# Reading a nanobody interface on a DUF4440 protein

The surface this nanobody covers has two parts: one face of a helix near the target's N-terminus and, beside it, a stretch of beta strand with backbone groups available for hydrogen bonding. The target is a DUF4440 domain-containing protein from Methanosarcinaceae, and the sequence shown may be a single domain of it.

Target: MTTEDVLNTIENLSRQLQSAIGSQNTNEITKLYTENPKFLPRGGDIPQFDPLPENRWSKEYLSAYWEKVFRIPTMGCCKYIQRVNNIEVLGDVAYEIGTYHLAADTGVGEDLEEGAYFILWKKEDDQWKIAVHILNTGSSPKW

Starting nanobody: EVQLVESGGGVVQPGGSLRLSCVASRITDYIGAMAWYRQTPGNQRDWLATIGYSGYANYADSVKGRFTVSRDNAKNTVYLQMNSLRPEDTALYYCRDWGNDYWGQGTLVTVSS

A model of the two together, with the target as the first chain:
């Protein structure tokens, strides 16, 4: 698989992730991840005050996280947007770093969450999937 | 909306060199990863290179060693240095905001004797 093939695949999968979140389709979201994804979102006072749940390295945890996000009262229609800052292809793994933006589509938009992200892509059973996904939530990072 | 404008295209003899520029404007934050593509009539756009904000670059095998992508973040500009040009490099060259669907209008490179 060439570097171009990997970059094109990851670009397509990233669009699928954004579309699945935008349509609030948790089944389509979880299909994009490995069997035991390392998903680290920002919680309220997590990580220092709330222990991670026992099943945190699971698609069940990932699905539960997004379902909770979708129940936020201001989420009439949601947008999740990633803007890639750096991407490196390293054989059967690749990583990307960038900024993300989760907002309600209210005509003027209201940011619910934004920050930097890290994704490690890994080839699993000849398919590229998200193995690690970290959301470093906060004010918009200054680069 | 980010606006991308390519420049530096022209006519050059085989074996020659050109440097293309892509200037980004209407920026609300910063310019992240950027890419260069080229297109010949009747064909899809071919990916050439992607460069991250930090300067790390990925290259297509077809141009590796001949083309170098670089950037000047203070000027919001990305460059494509093209060396050892061949008639097969004749194309319309585009820059792209990687991961987003924002493209420039393109700059024409013609390699002919």
């Amino acid at each position: 698989m060439t570097t171009e093939d990997v970059l094109n695949t990851i670009e397509n999968l990233s669009r699928q992730l954004q579309s699945a979140i935008g349509s609030q389709n948790t089944n389509e979201i979880t299909k994009l991840y490995t069997e035991n994804p390392k998903f680290l979102p920002r919680g309220g006072d997590i990580p220092q005050f709330d222990p991670l749940p026992e099943n945190r390295w699971s698609k069940e945890y990932l699905s539960a996280y997004w379902e909770k996000v979708f129940r936020i009262p201001t989420m009439g229609c949601c947008k999740y947007i990633q803007r890639v800052n750096n991407i490196e292809v390293l054989g059967d793994v690749a990583y990307e770093i960038g900024t993300y933006h989760l907002a309600a589509d209210t005509g003027v938009g209201e940011d619910l969450e934004e920050g930097a992200y890290f994704i490690l892509w890994k080839k699993e059973d000849d398919q590229w999937k998200i193995a690690v996904h970290i959301l470093n939530t906060g004010s918009s990072p200054k680069w | 909306e980010v606006q991308l404008v390519e420049s530096g295209g022209g006519v050059v003899q085989p074996g020659g060199s050109l440097r293309l520029s892509c200037v980004a404007s209407r920026i609300t934050d910063y310019i992240g990863a950027m890419a260069w593509y080229r297109q010949t009539p009747g064909n899809q756009r071919d990916w050439l290179a992607t460069i991250g904000y930090s300067g790390y670059a990925n290259y297509a095998d077809s141009v590796k060693g001949r083309f170098t992508v670089s950037r000047d973040n203070a000027k919001n500009t990305v460059y494509l240095q093209m060396n050892s040009l061949r008639p097969e490099d004749t194309a319309l060259y585009y820059c792209r905001d990687w991961g987003n669907d924002y493209w420039g209008q393109g700059t024409l490179v013609t390699v002919s004797s």

All structures and binding effects described here come from computation, not from experiment. Residues are numbered sequentially along each chain, without an antibody numbering scheme.

At the start, binder W47 and W98 rest against the helix, sharing target L7, while CDR1 and CDR2 hydrogen-bond to the strand from V84 to I87. Every change is made to the nanobody, and each variant is compared with the current lead, the best design so far.

## 1. N58->M

Binder N58, in CDR2, lies against target T3 and hydrogen-bonds to the backbone of I87. What happens when methionine takes its place?

Prediction: The modelled interaction gets stronger, and this variant becomes the current lead. M58 gives up the hydrogen bond but touches target L7, I87, E88 and V89. A flexible, nonpolar chain probably suits this largely hydrophobic spot between helix and strand.

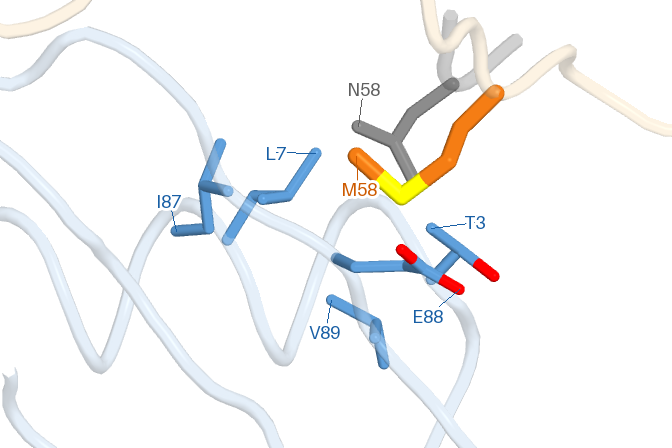
N58->M near target T3, L7, I87, E88 and V89, with the old side chain gray, the new one orange and target residues blue. The close-ups each come from a single predicted structure, whose polar contacts are dashed; a bond that most other predictions lack is treated as absent in the text.

## 2. N100->K

In CDR3, binder N100 only grazes target E11 and R83. With one acidic and one basic neighbour, how does lysine fare?

Prediction: Predicted binding is greatly reduced, and no reliable pose emerges. Repulsion from R83 is possible, but such faint original contacts do not explain so large a loss. N100 stays.

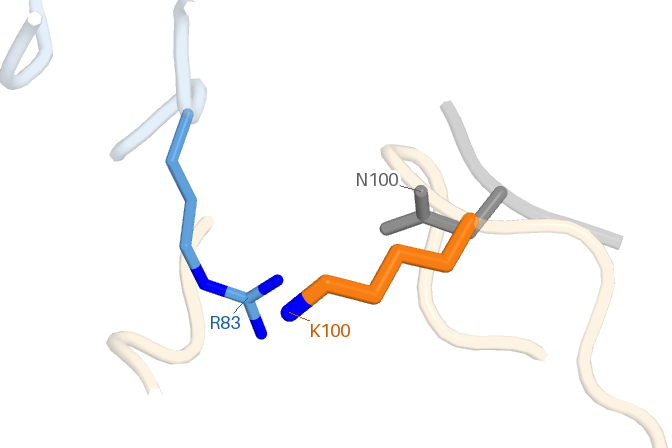
N100->K beside target R83, with the variant overlaid on the earlier design's pose.

## 3. M58->G

Binder M58 contacts target L7, I87, E88 and V89. What does removing its side chain do?

Prediction: The modelled interaction gets much weaker, with no dependable placement of the nanobody. Glycine offers neither methionine's packing nor asparagine's hydrogen bond, and it may also loosen the backbone. M58 is kept.

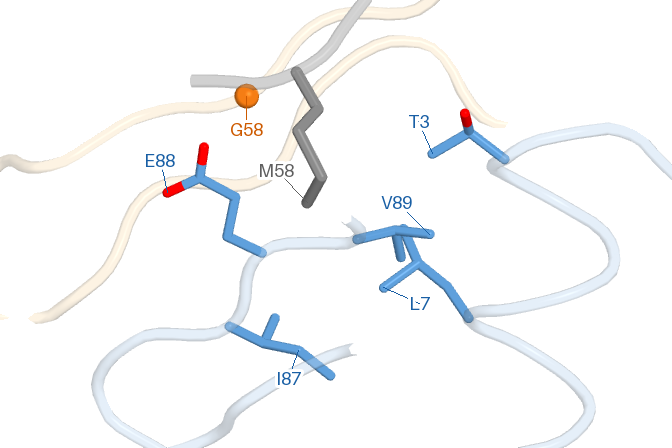
M58->G with target T3, L7, I87, E88 and V89.

## 4. M58->I

Isoleucine is nonpolar and similar in size to methionine. Can it serve binder position 58 against those same four target residues?

Prediction: The model cannot settle on a complex, and predicted binding falls sharply. Hydrophobicity alone seems insufficient. Isoleucine branches next to the backbone, unlike methionine and asparagine, and may fit poorly here. M58 remains.

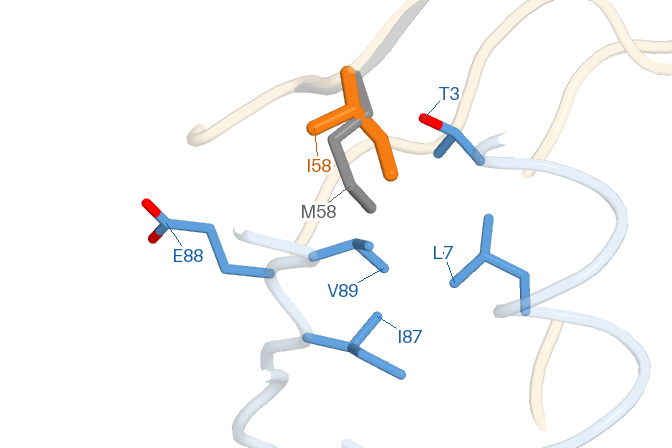
M58->I overlaid on the earlier pose, near target T3, L7, I87, E88 and V89.

## 5. Y53->W and S54->P

Binder Y53 pairs backbone to backbone with target N85, lies against N85 and W143, and hydrogen-bonds to N86 and the W143 backbone. Its neighbour S54 bonds to N86 through both backbone and side chain. How does CDR2 respond to a larger ring and a proline?

Prediction: This pair leaves the modelled interaction far weaker, without a trustworthy pose, and is dropped. Proline lacks both serine's hydroxyl and a backbone NH, so it is a plausible cause, but tryptophan's effect cannot be separated from it.

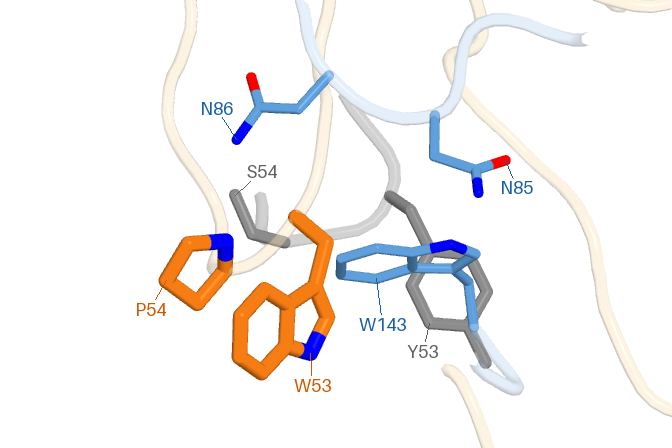
Y53->W and S54->P with target N85, N86 and W143.

## 6. R96->Y

Binder R96, in CDR3, forms a salt bridge with target E11 but also sits near the positive charge of R15. Is a neutral aromatic residue a good trade?

Prediction: Predicted binding is heavily reduced, and the pose becomes uncertain. Losing the E11 salt bridge probably costs more than any relief from R15 repays. The current lead keeps R96.

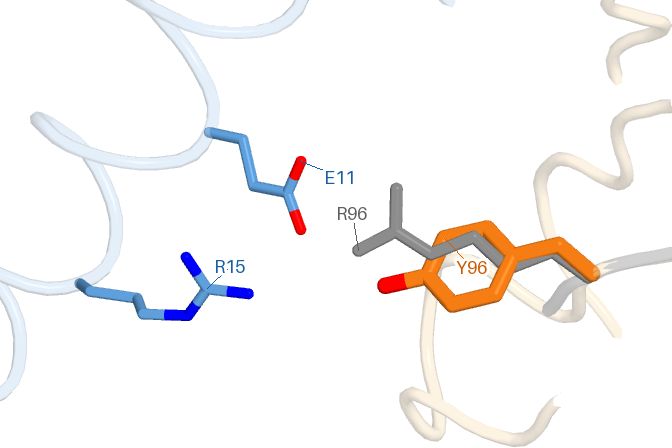
R96->Y near target E11 and R15, superimposed on the earlier pose.

## 7. G52->S

Binder G52, in CDR2, makes only glancing contact with target N85 and N86. What follows from adding a small polar side chain?

Prediction: Predicted binding is improved, and S52 joins M58 in the current lead. Serine rests against N86 and hydrogen-bonds to the backbone of I87, although the bond from binder Y53's backbone to N86 disappears. The hydroxyl likely helps by satisfying a polar group on the strand.

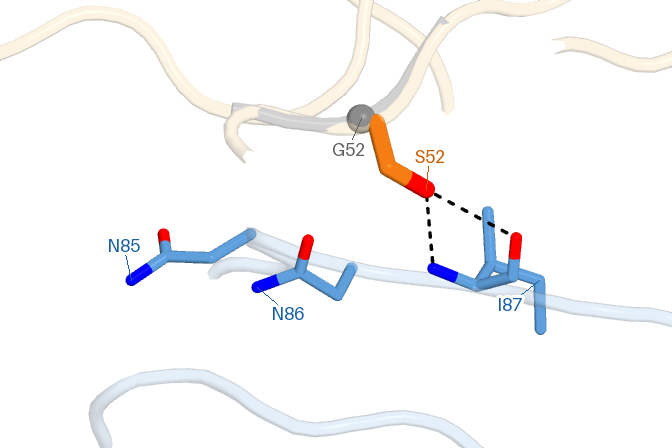
G52->S beside target N85, N86 and I87.

## 8. Y53->R

Binder Y53 still pairs with the target N85 backbone, touches N85 and W143, and bonds to the W143 backbone. What does arginine do here?

Prediction: The modelled interaction gets weaker, so Y53 stays. R53 makes the same set of contacts, which therefore cannot explain the decline. Placing a charge here may carry a cost that neutral side chains avoid.

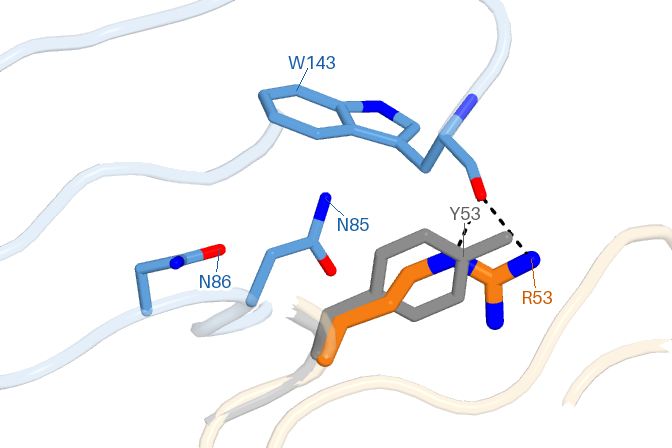
Y53->R with target N85, N86 and W143.

## 9. T50->L and Y56->L

In CDR2, binder T50 scarcely reaches target L7 and I87, while Y56 leans on E88. How do two leucines compare?

Prediction: Together they make the modelled interaction stronger, and both enter the current lead. L50 sits against L7 and I87, L56 maintains contact with E88, and binder Y30 picks up contact with target T99. Fuller hydrophobic packing at position 50 is an attractive explanation, though neither change is tested alone.

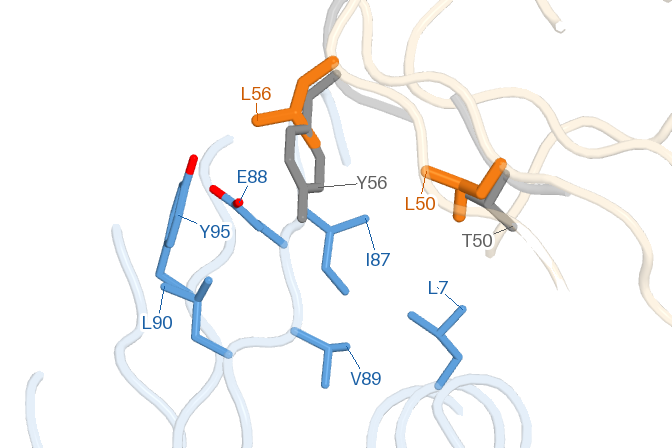
T50->L and Y56->L among target L7, I87, E88, V89, L90 and Y95.

## 10. L56->H and D97->Y

Binder L56 touches target E88, and binder D97, in CDR3, forms a salt bridge with target R83. What if histidine and tyrosine replace them?

Prediction: No convincing complex forms, and predicted binding is much reduced. Tyrosine cannot preserve the R83 salt bridge, which may account for the loss, but histidine could also contribute. Neither is retained.

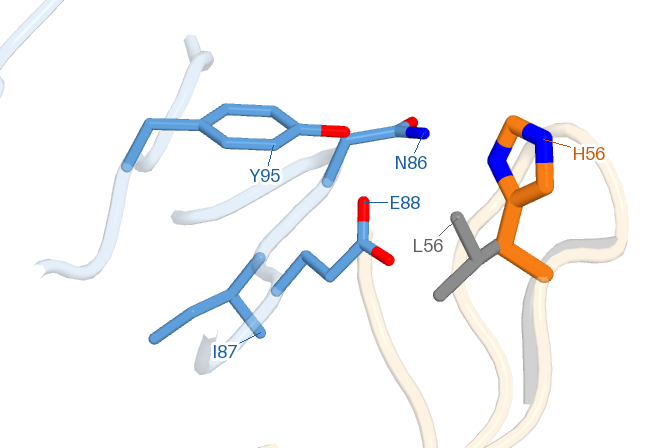
L56->H near target N86, I87, E88 and Y95, with the variant placed on the earlier pose.

## 11. R96->S

Binder R96 continues to pair with target E11, close to R15. Does a small polar residue behave differently from the bulky tyrosine?

Prediction: Again the modelled interaction gets far weaker, with no secure pose, and R96 stays. A large and a small neutral replacement give the same result, pointing to the lost charge pair as the likely cause.

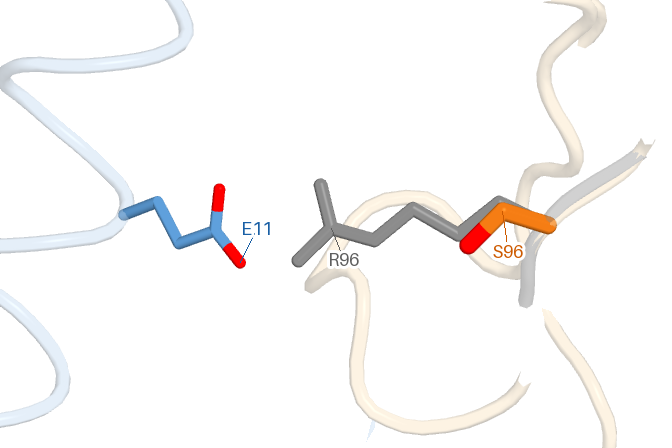
R96->S beside target E11, overlaid on the earlier pose.

## 12. Y30->F and A33->G

In CDR1, binder Y30 contacts target N85 and T99 and bonds to R83 through its backbone. Binder A33 pairs with the backbone of V84 and N85. How much do one hydroxyl and one methyl group matter?

Prediction: Removing both cuts predicted binding steeply and leaves the pose unresolved, so both residues stay. Glycine can make the same backbone bonds, but its flexibility may destabilize the pairing. The two changes are not separated, so this remains a hypothesis.

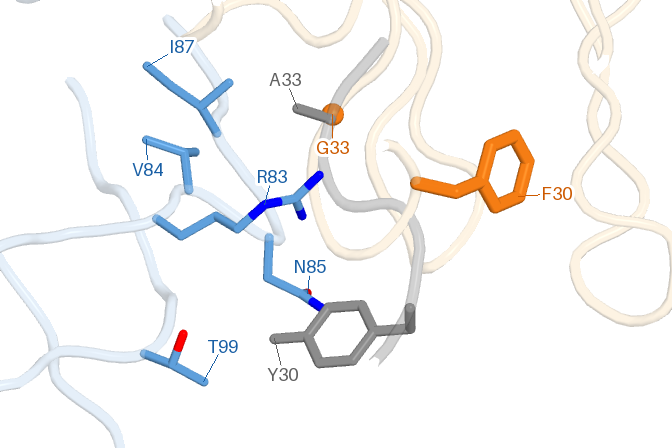
Y30->F and A33->G superimposed on the earlier pose, with target R83, V84, N85, I87 and T99.

## 13. G32->N and R96->A

Binder G32, in CDR1, brushes target R83, V84 and N85, while R96 holds the salt bridge to E11. What comes of enlarging the first and trimming the second?

Prediction: The modelled interaction is much weaker, no pose is credible, and the pair is set aside. Given the earlier changes at position 96, losing arginine could be sufficient, so little can be concluded about N32.

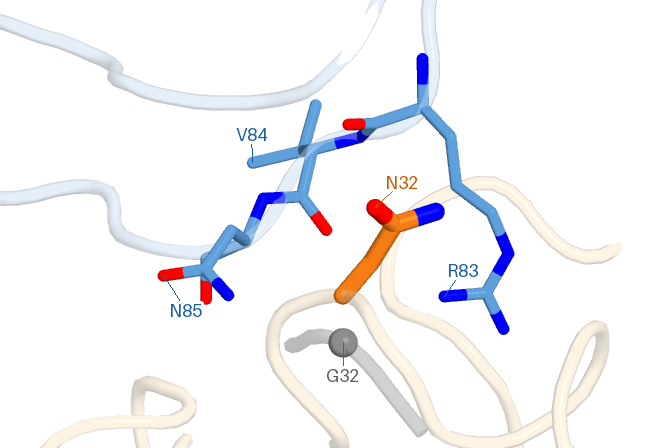
G32->N near target R83, V84 and N85, shown on the earlier pose.

## 14. Y53->L

In the current lead, binder Y53 touches target N85 and pairs with its backbone. What does exchanging the ring for leucine do?

Prediction: Predicted binding is essentially unchanged, and Y53 stays. L53 preserves both N85 interactions and reaches W143, while binder Y30 gains a hydrogen bond to N85 and loses contact with T99. The ring appears dispensable, although arginine shows that side-chain identity still matters.

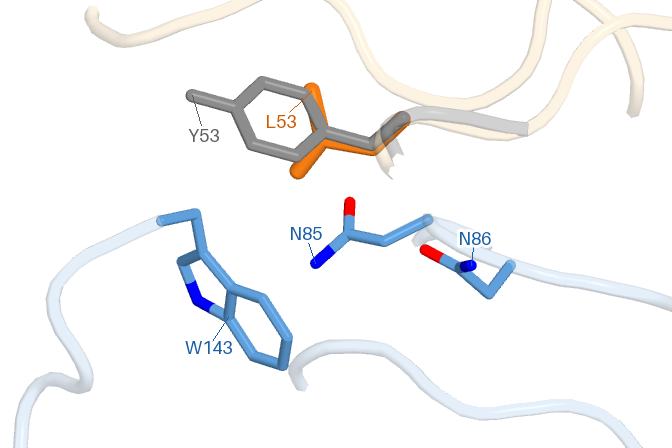
Y53->L with target N85, N86 and W143.

## 15. Y30->P

Binder Y30 rests on target N85 and T99, with a backbone bond to R83. How does the loop take a proline?

Prediction: The modelled interaction is about as strong as before, so the current lead stands. P30 keeps the R83 bond and loses the side-chain packing. Either the ring contributes little or proline's rigidity compensates, and this casts further suspicion on A33->G in variant 12.

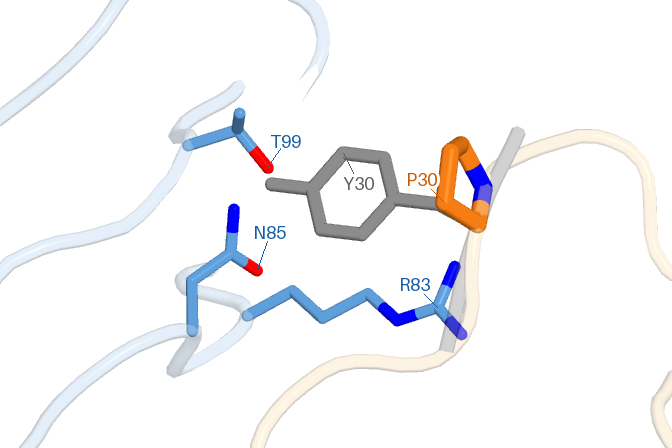
Y30->P near target R83, N85 and T99.

## What this target wants

The best design is variant 9, carrying T50->L, G52->S, Y56->L and N58->M. Its predicted binding is greatly improved over the start, and its interface is modelled with confidence.

Final nanobody: EVQLVESGGGVVQPGGSLRLSCVASRITDYIGAMAWYRQTPGNQRDWLALISYSGLAMYADSVKGRFTVSRDNAKNTVYLQMNSLRPEDTALYYCRDWGNDYWGQGTLVTVSS

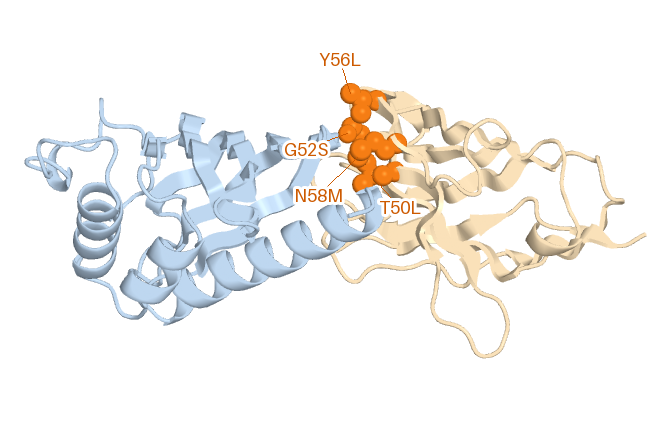
The whole final complex, with the target pale blue, the binder pale orange and side chains that differ from the start as orange spheres.

The predictions favor nonpolar packing where helix meets strand, around target L7 and I87. Binder M58 has the clearest support, accompanied by L50 and by W47 and W98, neither of which is varied. Glycine and isoleucine are poor choices at 58.

Along the strand, they favor keeping the backbone pairing of binder A33 and Y53, with small hydroxyl side chains at 52 and 54. Position 53 accepts tyrosine or leucine better than arginine, and position 30 tolerates proline. Glycine at 33 and proline at 54 deserve caution, though each appears only alongside another change.

Finally, the predictions favor matched charges in CDR3: binder R96 opposite target E11 and, on less direct evidence, binder D97 opposite target R83. They argue against lysine at 100 and against neutralizing position 96, even with target R15 close by.